# A nanobody on a spikemoss thioredoxin domain

The surface this nanobody covers is mostly loop, with an exposed tryptophan on one side and the start of a helix on the other. It belongs to a thioredoxin domain-containing protein from Selaginella moellendorffii. All structures and outcomes here are computed predictions, untested by experiment.

Target sequence: MAIQAATWWGGIQKPDKVELHPITSEEEFDRVLLDCQESNKGAVIEWMALWCRKCIYLKPKLEKLGAEFYPHINFYCVDVNCVPKSLIERASVTKMPTIQLWRNGEKQGEVIGGHQAWLVLDEVRDMLKKKR

Starting nanobody: QVQLQESGGGLVQAGGSLRLSCAASGNISSIKAMGWYRQAPGKERELVAGIYGEDDTAYADSVKGRFTISRDNAKNTVYLQMNSLKPEDTAVYYCAVARGFYLGRPENVDYWGQGTQVTVSS

Modelled complex:
């Protein structure tokens, strides 16, 4: 992918998309929050399940949206069937999909999906612009 | 605080059908997911079918097209219609209930039924 490299000069190249890095344990969740805090970045987390078609459909669109916030926000996903329920309860995830912004170890906001993906993405974009 | 009453298991010949029922009582307003696990001798429990929220369903690959999960909200009861049964379907079947959308991890299941034996003879 060379789109930004073809137009870029003298600056930092931004990617066309970022990847949602999977978090597979509570210990990893805590490490992610600490790493983001130490690097002064936000963490966006999509809480999902493989049976949730709207969660799966949203994932590549969130990856593209993440490029708009590179490198200031890192993007992640959690499969609720791969982590202890105590983590899901700690994050207060009660609907699917749920997209949350975490910063400095604290949940700053969330968007509850289940409606049209472009509206969900607009709501996520608005949340990220308002909360940095 | 949730009680589960299972029924419908038994002995059936290969190719036959059974219908399992699981009636929930108690604090049923907290339930977000219901489903069925099974455990064959010497194997781990595996999720067979789940119903999530209003209409989202999921099935193990080994039962797709043969098993159907459904529910009757007025009776707080979930059903598993098992058609075209095979000897490989022989297991204890457990109703499973969760207060979140995490039914697919057995350690996260909030309430288990007592189990009902399904035996499919060849």

Numbering runs sequentially along each chain, with no antibody scheme. Every change is in the nanobody, in its binding loops CDR2 and CDR3. Each trial is built on and compared with the reference, the best design so far.

## CDR3 along the target's loop and helix

The binder's Leu103 only grazes the target's Asn81. Would I regret ordering Leu103Tyr? Probably: predicted binding is far worse, and the model cannot place the nanobody reliably. A large, rigid ring may not fit this turn of the loop.

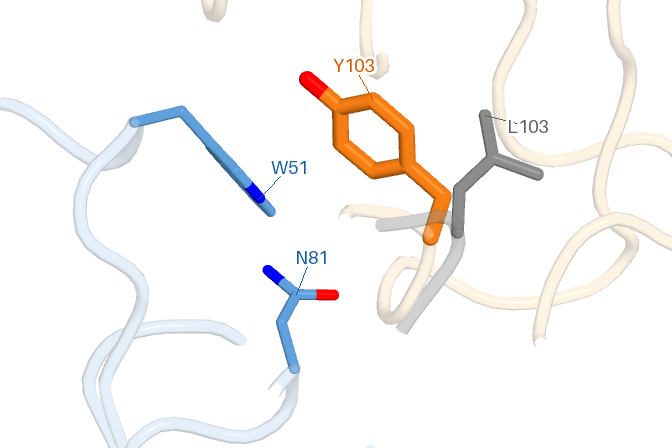
Leu103Tyr near the target's Trp51 and Asn81, with the old side chain gray, the new one orange and target residues blue. These views use one predicted model apiece and draw its polar contacts as dashes; the description keeps to bonds found in a majority of the models.

The binder's Asn108 hydrogen-bonds to the target's backbone at Val83 and Lys85 and rests against Pro84 and Lys85. Does Asn108Asp improve or worsen binding? It worsens predicted binding greatly, leaving the pose uncertain. Aspartate keeps the shape but cannot donate a hydrogen bond, which the backbone here probably needs.

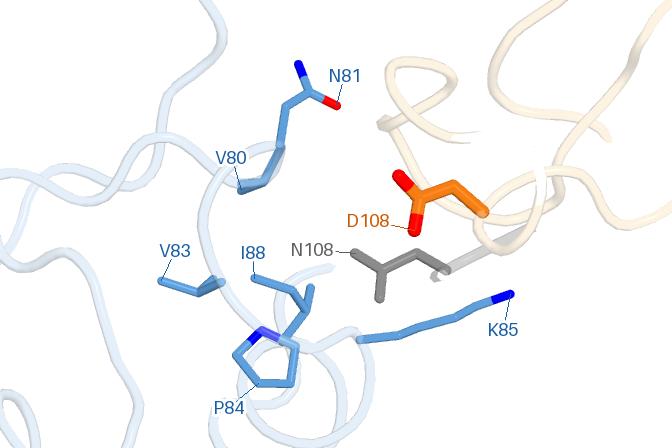
Asn108Asp beside the target's Val83, Pro84 and Lys85.

The binder's Ala58 lies against the target's Trp51, while Asn108 makes those backbone bonds. Gain, loss or no change from Ala58Val + Asn108Ser? A large predicted loss, with no dependable pose. Serine may be too short to reach the backbone, but valine's share cannot be separated.

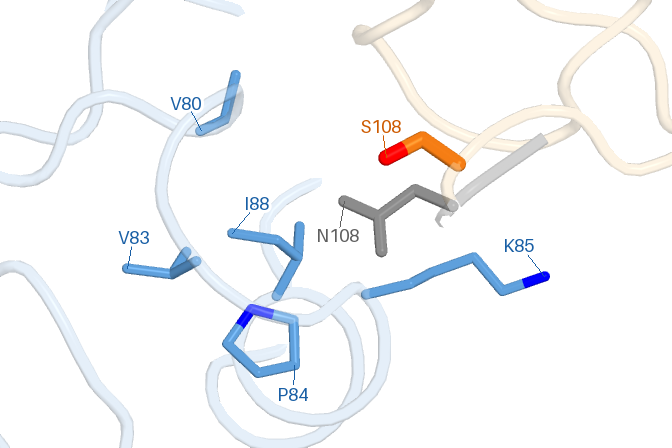
Asn108Ser beside the target's Val83, Pro84 and Lys85.

What should we expect from Asn108Gln, which keeps the backbone-bonding amide but adds a carbon? It likely impairs binding severely, and the model finds no convincing arrangement. The site seems to need asparagine's length as well as its chemistry.

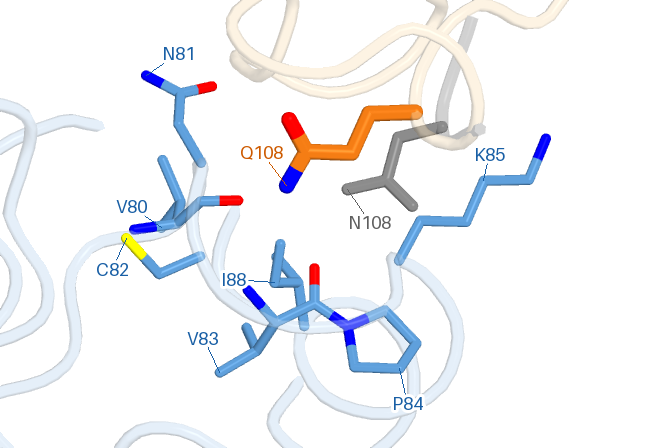
Asn108Gln laid onto the reference's pose, near the target's Val83, Pro84 and Lys85.

Is Leu103Ile + Asn108Ser, replacing the light touch on Asn81 and the bonds to Val83 and Lys85, an order I'd regret? Probably, since predicted binding falls steeply and the placement is unreliable. Losing asparagine could suffice, though neither change is tested alone.

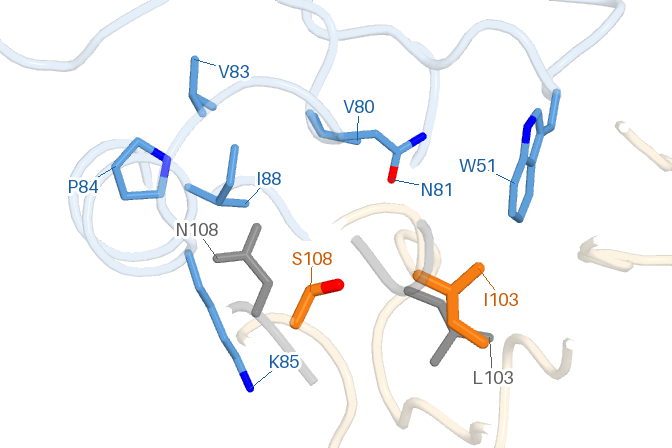
Leu103Ile + Asn108Ser near the target's Asn81, Val83, Pro84 and Lys85.

The binder's Arg105 lies along the target's Asn81, Val83 and Pro84. Does Arg105Lys help or hurt? It hurts predicted binding. Lysine still meets Asn81 and Val83 but loses Pro84. Since the charge is unchanged, arginine's reach and flat tip probably matter.

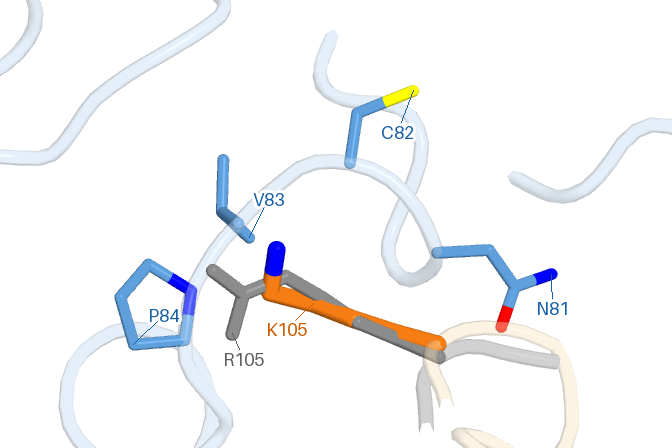
Arg105Lys beside the target's Asn81, Val83 and Pro84.

The backbone of the binder's Gly104 hydrogen-bonds to the target's Asn81. Is Gly104Leu a gain, a loss or neither? A heavy loss in the model, with no trustworthy pose. Glycine permits tight turns and close approaches, and leucine may obstruct either.

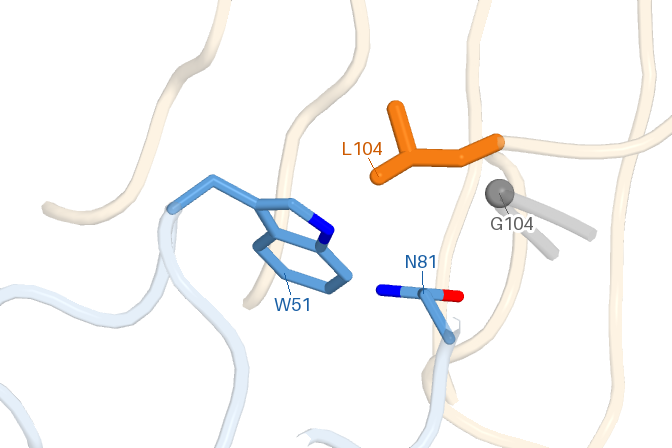
Gly104Leu near the target's Trp51 and Asn81.

The binder's Val109 just brushes the target's Lys85. Should Val109Thr improve, impair or maintain binding? It likely impairs it badly, and the docking becomes doubtful. So faint a contact does not explain this; perhaps valine's nonpolar side chain supports the loop itself.

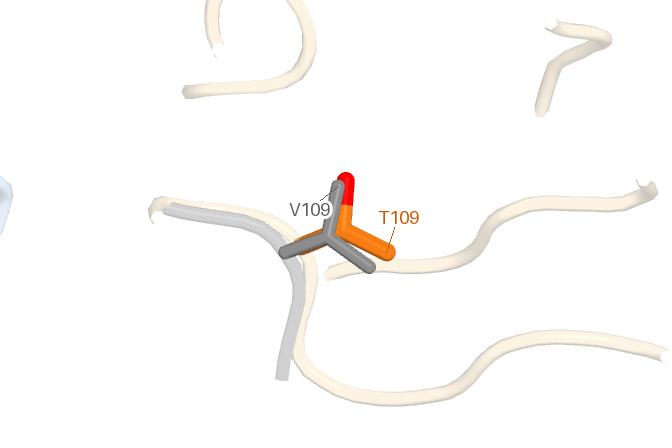
Val109Thr, with no target residue close enough to draw.

## The target's Trp51 and Asn81

The binder's Tyr52 sits against the target's Trp51, and Leu103 skims Asn81. Would I regret Tyr52Glu + Leu103Ser? Probably: the prediction is much worse, without a settled pose. Both changes remove nonpolar surface, and either could be responsible.

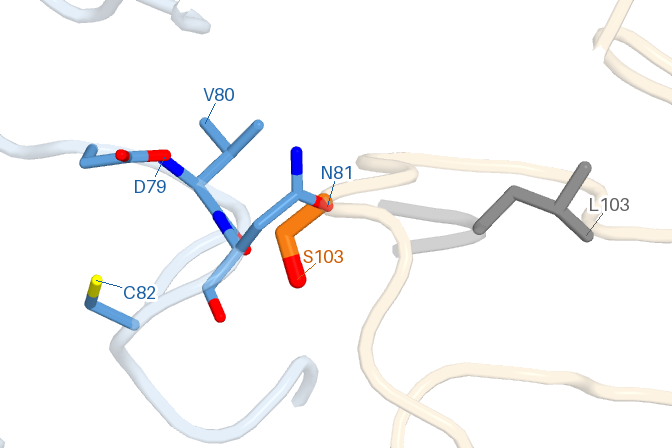
Leu103Ser laid onto the reference's pose, near the target's Val80, Asn81 and Cys82.

Does Arg105Glu, reversing the charge that lies along the target's Asn81, Val83 and Pro84, improve or worsen binding? It worsens predicted binding sharply, and no reliable complex emerges. Glutamate is shorter than lysine, so lost reach may matter alongside charge.

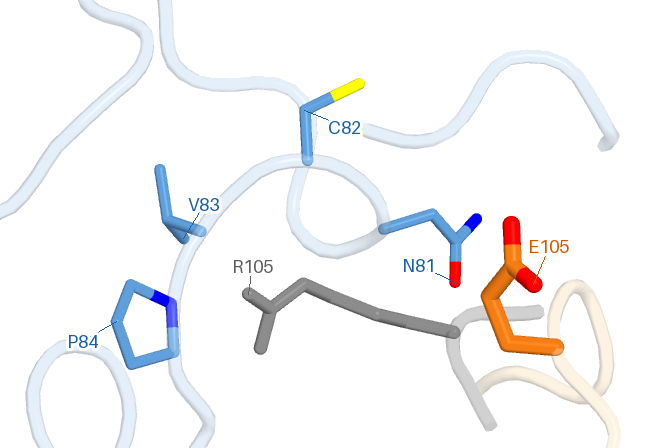
Arg105Glu beside the target's Asn81, Val83 and Pro84.

Gain, loss or no change from Tyr52Lys + Arg105Pro, which replaces the ring against Trp51 and the arginine against Asn81, Val83 and Pro84? A large modelled loss, with the pose in doubt. Proline offers little reach and constrains the backbone, while lysine lacks a ring; their effects remain entangled.

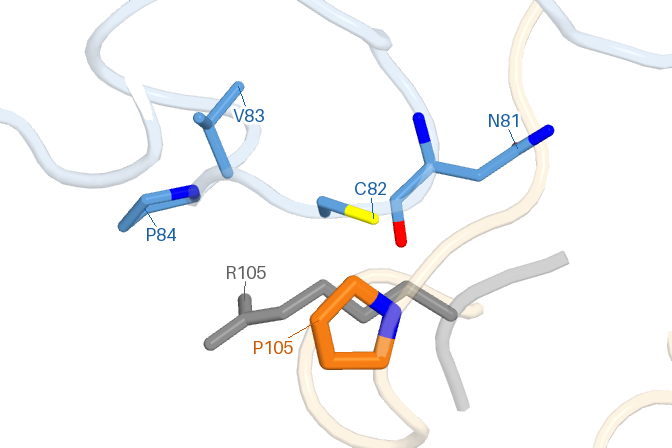
Arg105Pro beside the target's Asn81, Val83 and Pro84.

## CDR2 and its CDR3 neighbors

The binder's Ala58 offers the target's Trp51 just a methyl group. What is the estimate for Ala58Asn? It likely improves binding, and this design becomes the reference. Asn58 still touches Trp51, while the binder's Phe101 loses contact with the target's Thr94. A small polar group may suit the tryptophan's exposed edge, but the contacts do not explain the gain.

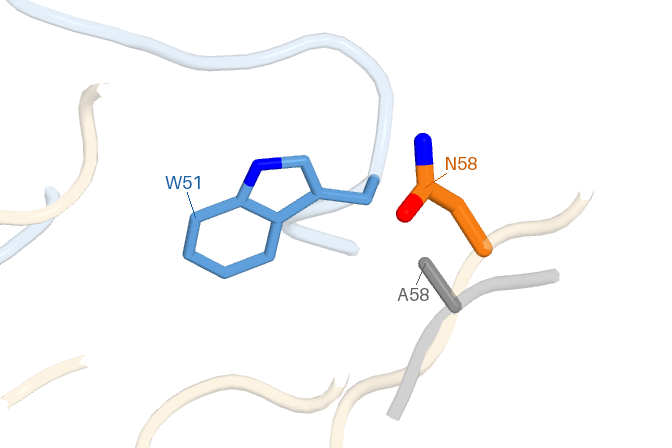
Ala58Asn beside the target's Trp51.

The binder's Ala98 has no steady contact with the target. Would I regret adding Ala98Leu to the new reference? Probably, as predicted binding drops a long way and the pose becomes unclear. Extra bulk at the base of CDR3 may displace the loop.

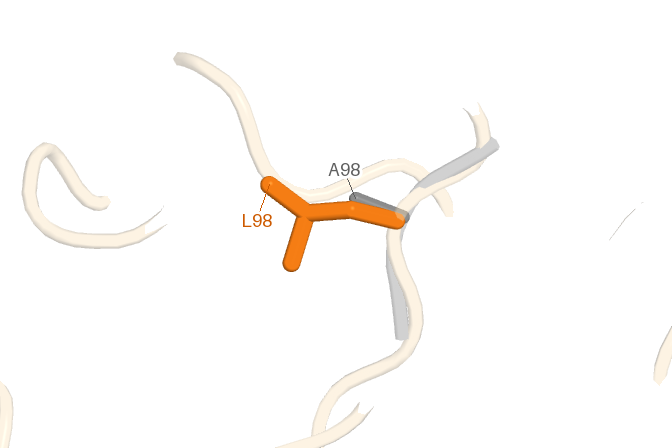
Ala98Leu laid onto the reference's pose, with no target residue close enough to draw.

The binder's Thr57 hardly reaches Trp51, while Asn108 bonds to the target's backbone. Does Thr57Tyr + Asn108Gln help or hurt? It hurts greatly in the model, leaving no credible placement. Glutamine alone already had that effect, so this says little about tyrosine.

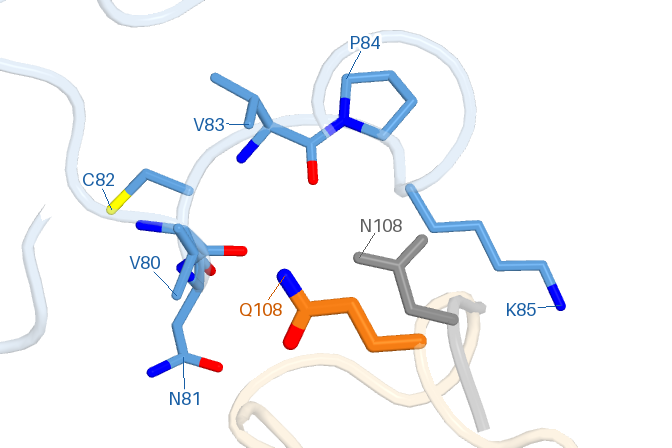
Asn108Gln laid onto the reference's pose, near the target's Val83, Pro84 and Lys85.

Is Thr57Ser + Leu103Ser, trimming residues that lightly touch the target's Trp51 and Asn81 respectively, a gain, a loss or neither? A large predicted loss, with an uncertain pose. Those marginal contacts explain little. Leu103 may help shape CDR3, though serine there is never tested alone.

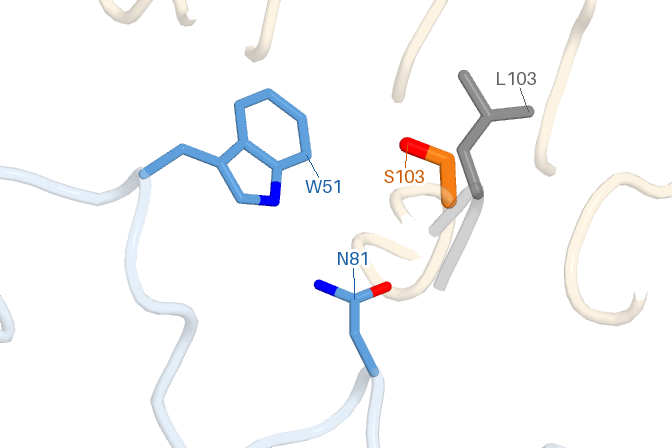
Leu103Ser near the target's Trp51 and Asn81.

Should Tyr52His, which changes the ring lying against the target's Trp51, improve, impair or maintain binding? It likely impairs it severely, and the model cannot settle on a complex. Histidine is aromatic but smaller and more polar, suggesting that Trp51 favors tyrosine's broader face.

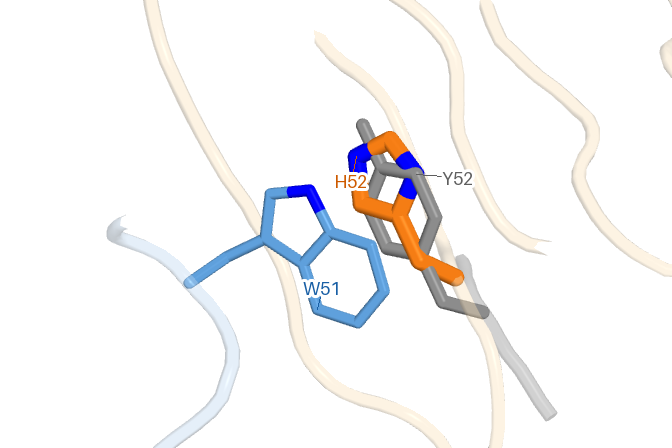
Tyr52His beside the target's Trp51.

## From CDR2 to the CDR3 aromatics

The binder's Asp55 makes no lasting target contact, whereas Tyr102 leans on the helix at Lys85 and Ile88. Is Asp55Gln + Tyr102Gln something I'd regret? Probably: binding is predicted to be far worse, with no firm pose. Losing the ring over those side chains is the likelier cause, but it is not isolated.

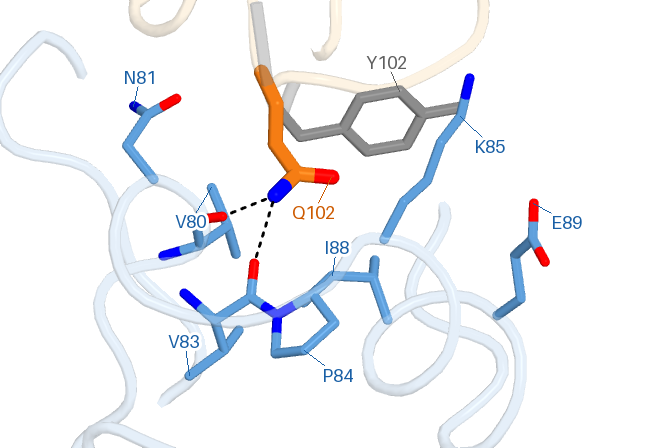
Tyr102Gln near the target's Lys85, Ile88 and Glu89.

The binder's Asn58 touches the target's Trp51, and Phe101 contacts Trp51, Lys95 and Met96. Does Asn58Asp + Phe101Ile improve or worsen binding? It improves predicted binding, and both changes enter the reference. Asp58 stays against Trp51. Ile101 leaves Trp51, keeps Lys95 and Met96, regains Thr94 and reaches Val80. A compact, branched side chain may fit this patch better, though the credit cannot be divided between the changes.

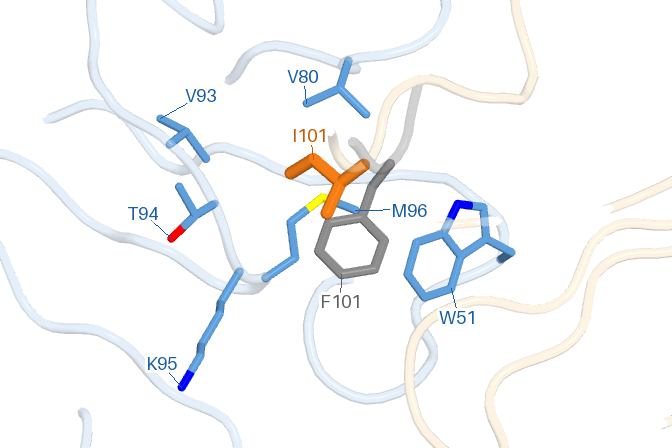
Phe101Ile among the target's Trp51, Val80, Thr94, Lys95 and Met96.

## The whole interface

The best design carries Ala58Asp + Phe101Ile relative to the start. Its predicted binding is far better than the starting nanobody's, and its interface is modelled with confidence.

Final nanobody: QVQLQESGGGLVQAGGSLRLSCAASGNISSIKAMGWYRQAPGKERELVAGIYGEDDTDYADSVKGRFTISRDNAKNTVYLQMNSLKPEDTAVYYCAVARGIYLGRPENVDYWGQGTQVTVSS

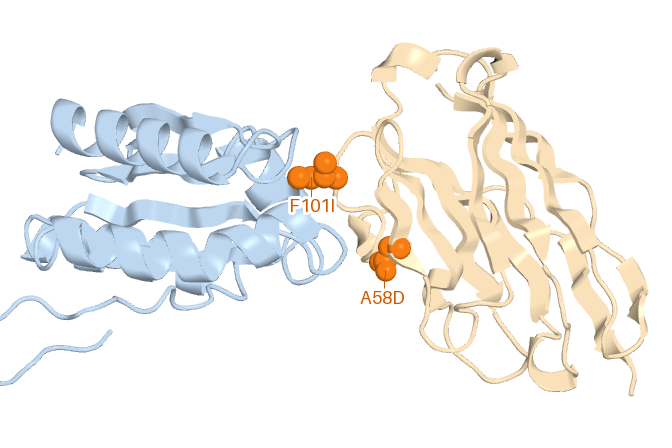
The final complex, with the target pale blue, the binder pale orange and the side chains that differ from the start as orange spheres.

Around the target's Trp51, the predictions favor the binder's Tyr52, accompanied by Asp56 and a small polar residue at 58. Against the target's Val80 and Thr94 to Met96, they favor a branched hydrophobic Ile101, at least when paired with Asp58.

Along the target's Asn81 to Lys85, they favor the binder's Gly104 for its backbone bond, Arg105 for its reach to Pro84, and Asn108 for an amide of just that length. The binder's Tyr102 covers the target's Lys85 and Ile88. Asp110 forms a salt bridge with Lys85, while Arg99 puts a like charge nearby; neither of these binder residues is varied.

The predictions argue against bulk at binder positions 98, 103 and 104, threonine at 109, and even conservative swaps at 52, 105 and 108. They favor keeping the run from Tyr102 to Asp110 intact, including residues that scarcely meet the target.